A phenylalanine near the target's C terminus was the landmark of this site, touched by two strands and a helix of the starting 70-residue minibinder. The target was a glycosyl transferase family 28 C-terminal domain-containing protein from Eubacteriales.

Target sequence: MIFVTLGTQKFQMNRLVQAVDRLAAQCKESFYIQTGNSSYRPKHCEYMKFLNSEEYLQKITECSVLITHAGVGSIVSGLQADKPVIVVPRLAKYREHVDDHQRDIAEAFAQKHCVRCCMDLENLEEDIQRAKKEVFEPLDEKGGNVENIILDFMNMFSEP

Starting binder sequence: NYKGMKILDASVNRSYRENGIRVYTFTIEIEFEGKIYSLELDISSKTISKLTLEYLYELVWNEFEKEYLQ

Backbone model:
């Protein structure tokens, strides 16, 4: 099963949900989508808007690949569970967020070779197959890593 | 774990200016007593410049308590 997470942002990211739904219609692989506030209803995938922490951890543990928006917590959850992670950043041009800060997050993790970044959803199926075979660099394992990564992210918005 | 709360994620929702200072609205996900909560935290660029992990947890806890525990 491939687990897909969009986070809890109030913006739509139907672009990702629709791309996953098209693949689910074509592939034998099963997909589970946490859709959040995105309005598109998948026709070929199981989905839920929001998961509690136990349900979320179960989907991470069960998955063969995590596909996620560029939320720091979602990315780190997949990495701490030793899962292949594909990051699809929310982009302002699609009205998925107010700015392109998720692109910066995705690039930062990709430069560490911890994740695969998918900037073009036409490549999503190929990115899935490559992620299953790719050897990723580990992330630092302490629980403080998540919190420090979040703090470092927030400090990007400090005054000059 | 701060008061049994754990910060899981942060993202920028929007920003605005207040008295010439940029203020960001972050969406913060937290876990408390086995449940995940989503809350918004408005924080100025000046306050962000002074953030420590402990201070961040204080700000997030105060918003969580105000919104969900009162």
């Amino acid at each position: 099963m491939i687990f897909v997470t969009l986070g809890t942002q109030k913006f739509q990211m139907n672009r990702l949900v629709q791309a996953v739904d098209r693949l689910a219609a074509q592939c034998k692989e099963s997909f589970y989508i946490q859709t959040g506030n995105s309005s598109y209803r998948p026709k070929h995938c199981e989905y839920m808007k929001f998961l509690n922490s136990e349900e979320y951890l179960q989907k991470i543990t069960e998955c063969s690949v995590l596909i996620t928006h560029a939320g720091v917590g979602s990315i780190v959850s997949g990495l701490q569970a030793d899962k292949p992670v594909i990051v699809v950043p929310r982009l302002a041009k699609y009205r998925e967020h107010v700015d392109d800060h998720q692109r910066d997050i995705a690039e930062a993790f990709a430069q560490k070779h911890c994740v695969r970044c998918c900037m073009d959803l036409e490549n999503l199926e190929e990115d899935i197959q490559r992620a299953k075979k790719e050897v990723f660099e580990p992330l630092d394992e302490k629980g403080g890593n998540v919190e420090n990564i979040i703090l470092d992210f927030m400090n990007m918005f400090s005054e000059p | 774990n701060y008061k049994g709360m754990k910060i899981l994620d942060a993202s920028v929702n929007r920003s605005y200016r207040e008295n010439g200072i940029r203020v960001y609205t972050f969406t913060i996900e937290i876990e408390f007593e086995g449940k995940i909560y989503s809350l918004e935290l408005d924080i100025s660029s000046k306050t962000i410049s002074k953030l420590t992990l402990e201070y961040l947890y204080e700000l997030v806890w105060n918003e969580f308590e105000k919104e969900y525990l009162q």

All structures and binding changes described here were computed predictions, not experimental observations.

That phenylalanine, Phe157, formed a hydrophobic patch with the target's Leu151, Phe153 and Met154. The binder's first strand also ran past target Gln9, Gly73 and His97, while its second reached target Thr8 and Ser53.

## Variant 1: F26Y and S38F

Versus the starting design, the F26Y and S38F variant was predicted to be the weaker binder. Binder Phe26 had rested against target Phe153, Met154 and Phe157, while Ser38 only grazed target Thr8. The variant could not be placed reliably. A hydroxyl may have suited the hydrophobic patch poorly, but either substitution could have been responsible.

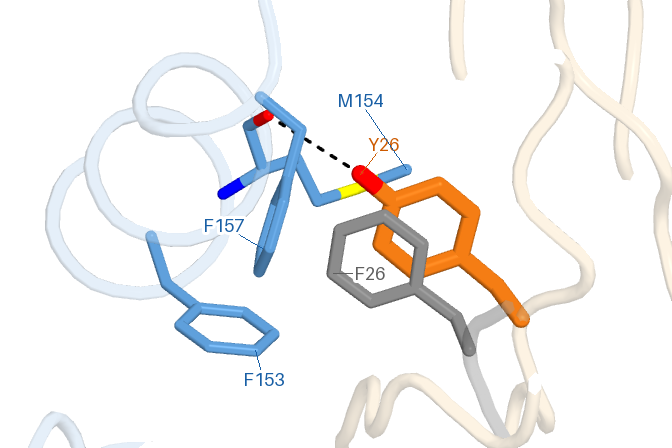
F26Y beside target Phe153, Met154 and Phe157, with the old side chain gray, the new one orange and target residues blue. Throughout, dashed lines are the polar contacts of just the one model drawn; the description keeps to bonds found in a majority of the models.

## Variant 2: N13F and Y24A

Bearing N13F and Y24A, the binder was expected to bind about as strongly as before, and neither was kept. Phe13 settled against target Phe11, which Asn13 had only brushed, and Ala24 still touched target Phe157. The binder's first helix lost its contacts with target Glu159, so gains and losses may have cancelled.

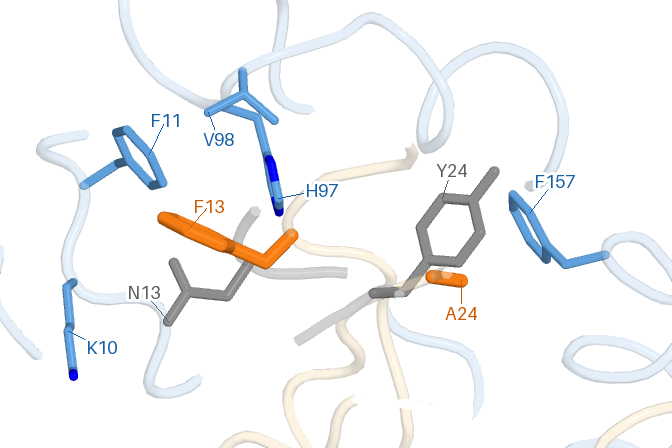
N13F and Y24A with target Lys10, Phe11, His97, Val98 and Phe157.

## Variant 3: S45H and I48N

The predicted effect of S45H with I48N on binding was unfavorable. In the binder's first helix, Ser45 had shared a backbone hydrogen bond with target Glu159, and Ile48 had lain against target Phe157 and Ser158. No dependable complex emerged. Polar asparagine was plausibly a poor partner for the aromatic ring, although its effect was not isolated.

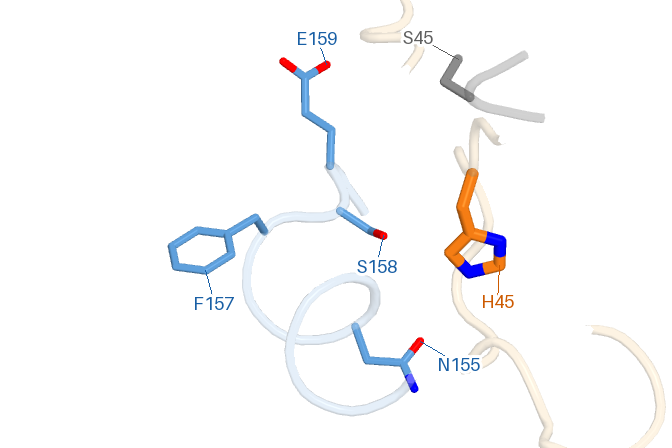
S45H near target Asn155, Phe157, Ser158 and Glu159.

## Variant 4: K46R and S49R

When K46R and S49R were applied, predicted binding stayed roughly flat, so the starting design stood. Arg46 made only glancing contact with target Glu159, where lysine had packed. Arg49 exchanged serine's hydrogen bond to that residue's backbone for contact with target Pro160. Neither arginine formed a salt bridge to the nearby glutamate.

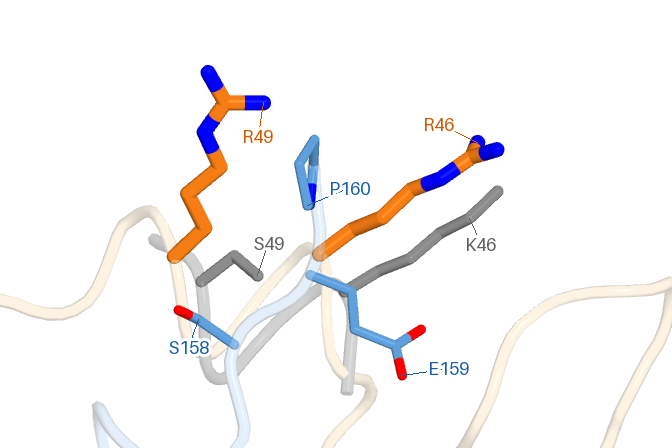
K46R and S49R beside target Ser158, Glu159 and Pro160.

## Variant 5: K6A and D9R

The modelled interaction of the K6A and D9R variant lost strength against the starting design. Binder Lys6 had no lasting target contact, whereas Asp9 had hydrogen-bonded to the backbone of target Val72 and Gly73. A long, positive arginine would be a poor replacement for a compact acceptor there, though the variant's placement was too uncertain to confirm this.

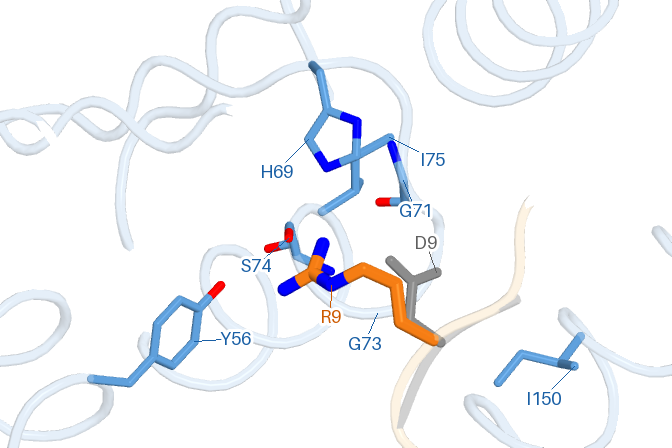
D9R, laid onto the earlier design's pose, near target His69, Gly71, Gly73 and Ser74.

## Variant 6: F26L and I36R

Compared with the best design so far, the F26L and I36R variant was computed to be the weaker binder. It removed the binder's ring from target Phe153, Met154 and Phe157, and put a charge where third-strand Ile36 had met target Asn52 and Ser53. Either could have been costly, and no trustworthy structure distinguished them.

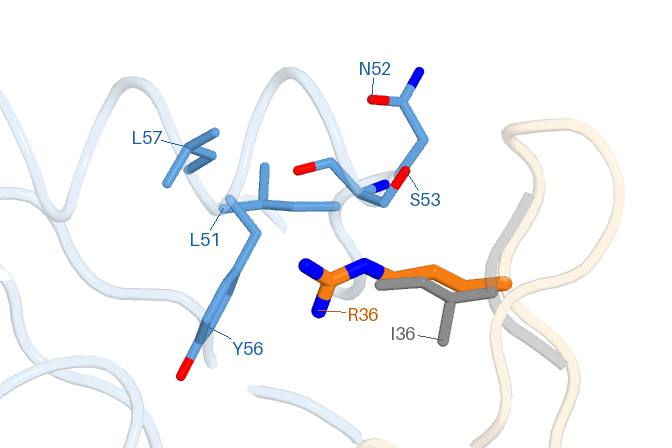
I36R, overlaid on the earlier design's pose, with target Leu51, Asn52, Ser53 and Tyr56.

## Variant 7: A10M and I36M

With A10M and I36M, the binder was predicted to hold the target less strongly. Its small Ala10 had fitted against target Phe153 and Met154, and Ile36 against target Asn52 and Ser53. Methionine may have crowded position 10, but the new contacts were unresolved and losing Ile36 could also have mattered.

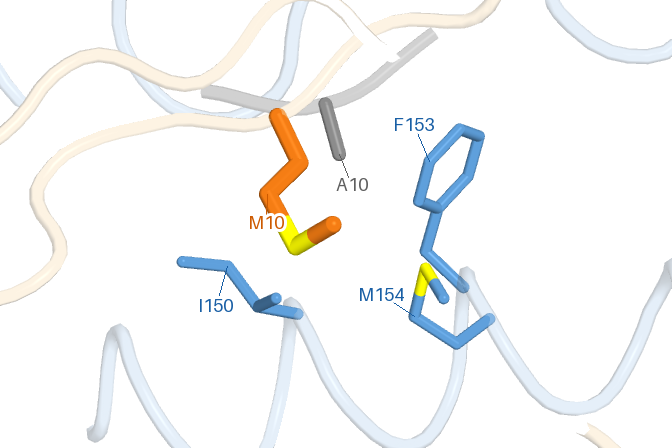
A10M beside target Ile150, Phe153 and Met154.

## Variant 8: D9T and V12N

Together, D9T and V12N had an unfavorable computed effect on binding. The binder's first strand gave up both the aspartate facing target Val72 and Gly73 and the nonpolar valine touching target Phe157. Both losses were plausible causes, and the variant's position on the target remained uncertain.

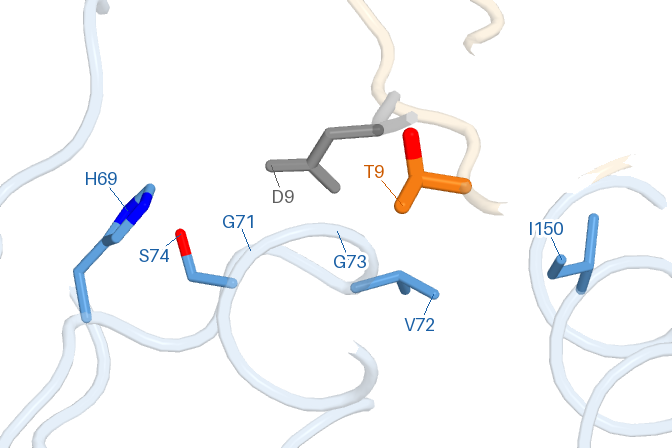
D9T near target Gly71, Val72, Gly73 and Ser74.

## Variant 9: S11D

When S11D alone was applied, predicted binding rose sharply, and the substitution was carried forward. Binder Ser11 had hydrogen-bonded to target Gln9; Asp11 kept that partner and added target His97 and His101. The carboxylate's longer reach and ability to accept several hydrogen bonds probably suited this polar cluster. The gain came even though binder Asp9 lost contact with target Gly71 and its bond to Val72.

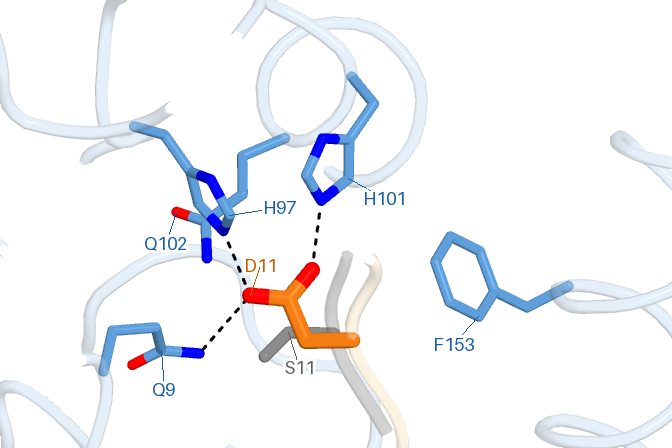
S11D among target Gln9, His97, His101 and Gln102.

## Variant 10: D9L and L51V

The D9L and L51V variant's predicted interaction was far weaker than that of the best design so far. Leucine's side chain could not reproduce binder Asp9's hydrogen bond to target Gly73, and valine shortened a binder loop residue that had touched target Leu151. Without a credible bound arrangement, both explanations remained tentative.

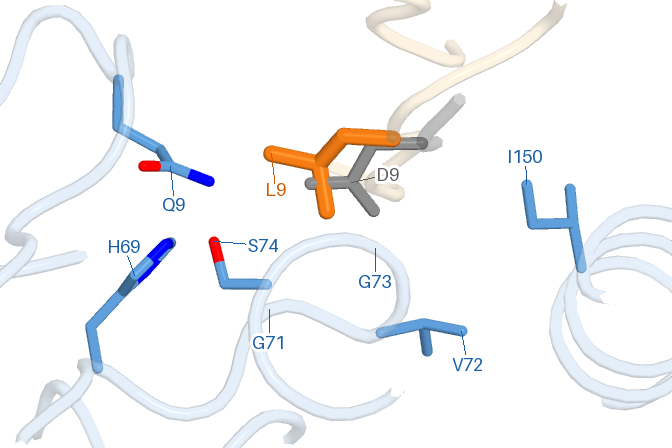
D9L, superimposed on the earlier design's pose, near target Gly71, Val72 and Gly73.

## Variant 11: V12Y and E31D

Versus the best design so far, the V12Y and E31D variant was predicted to be the stronger binder, and both substitutions joined S11D. Binder Val12 had by then packed against target His101 and Phe157; the larger Tyr12 also reached target Val98 and Asp99. Binder Asp31 restored a hydrogen bond to target Ser53 that Glu31 no longer held. Either gain may have outweighed the contacts lost elsewhere with target Phe153 and Glu159.

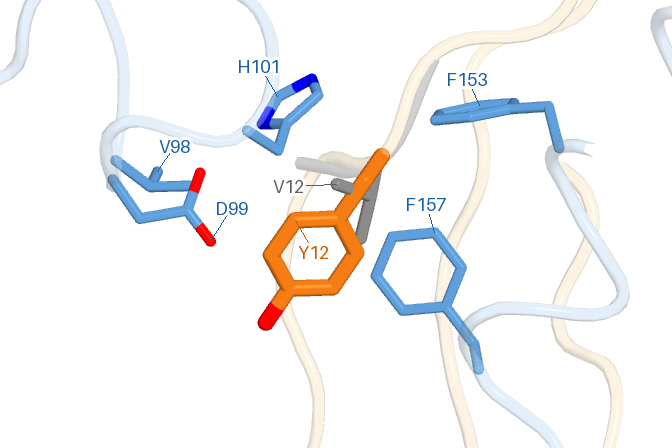
V12Y with target Val98, Asp99, His101, Phe153 and Phe157.

## Variant 12: Y12D and Y57F

Carrying Y12D and Y57F, the binder was expected to bind far less strongly. Asp12 hydrogen-bonded to target His101, but lost tyrosine's packing against target Val98 and Asp99 and brought a negative charge close to the latter. In the binder's second helix, Phe57 still touched target Glu147 but lacked the hydroxyl to bond with it. Repulsion and lost contacts probably combined, in unknown proportions.

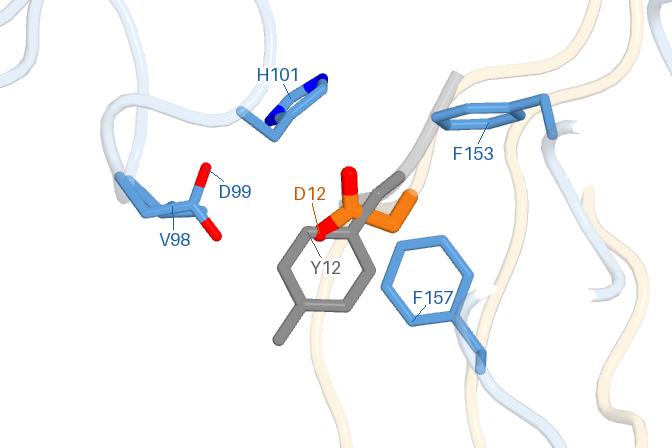
Y12D beside target Val98, Asp99, His101 and Phe157.

## Variant 13: D9V and Y57V

The modelled effect of D9V with Y57V on binding was strongly unfavorable. Valine side chains could replace neither binder Asp9's hydrogen bond to target Gly73 nor binder Tyr57's to target Glu147. Removing these polar anchors may explain the result, although no reliable complex was obtained.

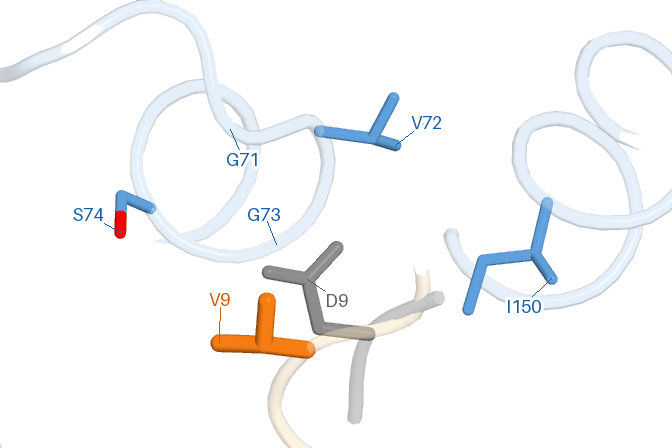
D9V, laid onto the earlier design's pose, with target Val72, Gly73, Ser74 and Ile150.

## Variant 14: E29M

With E29M applied, predicted binding fell steeply. Binder Glu29, on the second strand, had hydrogen-bonded to and packed against target Thr8, which methionine scarcely reached. Hydrogen bonds to target Ser53 and Phe157 and contact with Asn155 also disappeared, suggesting that the glutamate helped seat the wider interface.

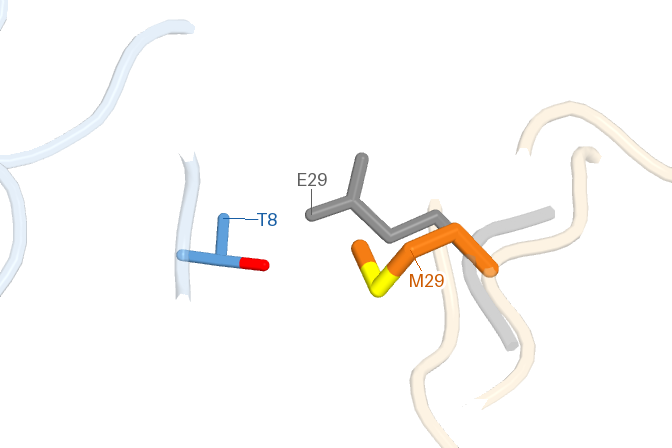
E29M beside target Thr8.

## Variant 15: L8Q and D9N

The computed interaction of the L8Q and D9N variant lost much strength against the best design so far. Yet binder Asn9 kept the hydrogen bond to target Gly73, and Gln8, like leucine, only skimmed target Gly73, Val146 and Ile150. Contacts elsewhere shifted both ways and did not explain so large a drop. Losing aspartate's charge or leucine's hydrophobicity may have mattered.

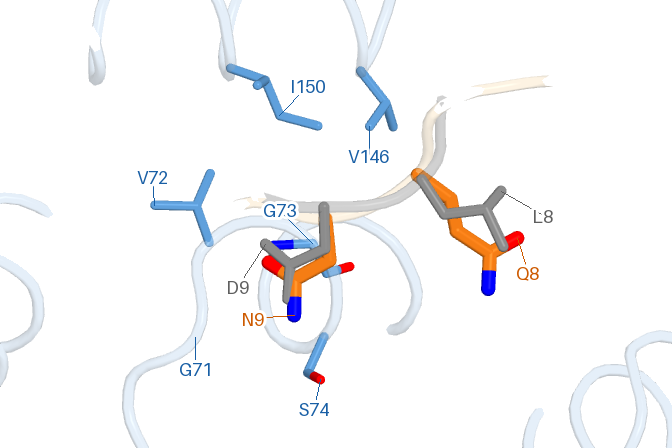
L8Q and D9N near target Val72, Gly73, Val146 and Ile150.

## Variant 16: N13M and Y24K

Against the best design so far, the N13M and Y24K variant was predicted to be the stronger binder, and both substitutions were kept. Binder Asn13 had merely brushed target Val98, whereas Met13 lay against target Lys10 and Phe11. Binder Lys24 gave up tyrosine's packing on target Phe157 but retained the bond to its backbone, adding a backbone hydrogen bond and a salt bridge with target Glu159. Charge pairing and new packing could both have helped.

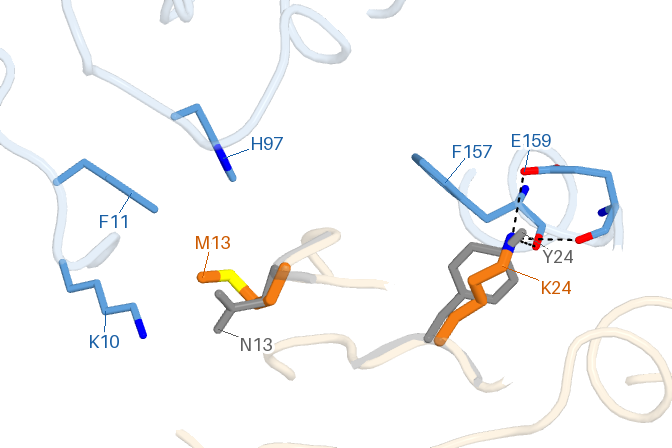
N13M and Y24K with target Lys10, Phe11, Phe157 and Glu159.

## Variant 17: S45V

Bearing S45V, the binder had about the same predicted binding strength, and the substitution was not kept. Valine still touched target Ser158 and traded serine's hydrogen bond to target Glu159 for packing against Glu159 and Pro160. This end of the target apparently accepted either small side chain.

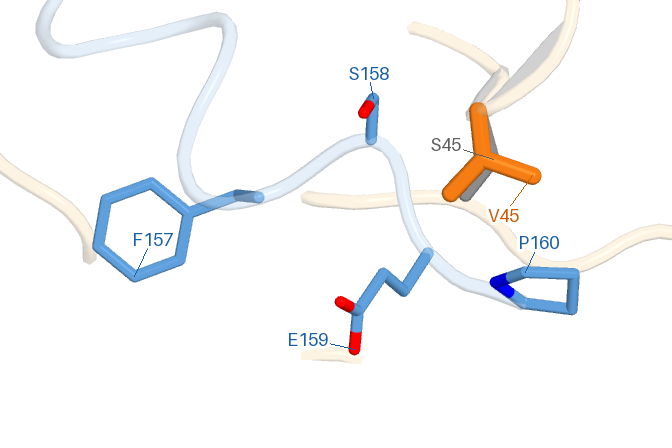
S45V beside target Phe157, Ser158, Glu159 and Pro160.

## The resulting design

Variant 16 was the best overall. It carried S11D, V12Y, N13M, Y24K and E31D, and was predicted to bind far more strongly than the start, with a confidently modelled interface.

Final binder sequence: NYKGMKILDADYMRSYRENGIRVKTFTIEIDFEGKIYSLELDISSKTISKLTLEYLYELVWNEFEKEYLQ

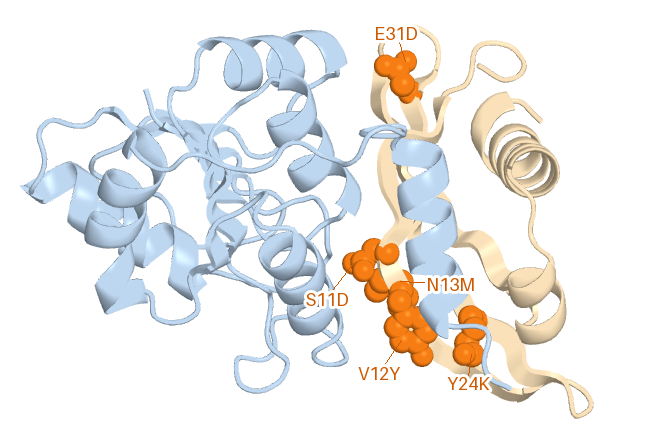
The whole final complex, with the target pale blue, the binder pale orange and side chains that differ from the start as orange spheres.

## What the target favored

The clearest predictions favored carboxylates at two binder positions: Asp11 facing target Gln9, His97 and His101, and Glu29 facing target Thr8. Each was supported by a single substitution. Paired substitutions favored aromatic Tyr12 against target Val98, His101 and Phe157 together with Asp31 at target Ser53. They also favored nonpolar Met13 against target Lys10 and Phe11 together with positive Lys24 near target Glu159.

The predictions further supported keeping binder Asp9 at the backbone of target Gly73, small Ala10, aromatic Phe26 and nonpolar Ile48 and Leu51 on the hydrophobic patch, Ile36 at target Ser53, and Tyr57 at target Glu147. Every variant altering these fared worse, though always with a second substitution present. Binder positions 45, 46 and 49 tolerated some changes without predicted gain. The predictions argued against replacing polar anchors with hydrophobic side chains and, more tentatively, against crowding the hydrophobic patch, adding polarity to it, or placing a negative charge at binder position 12 beside target Asp99.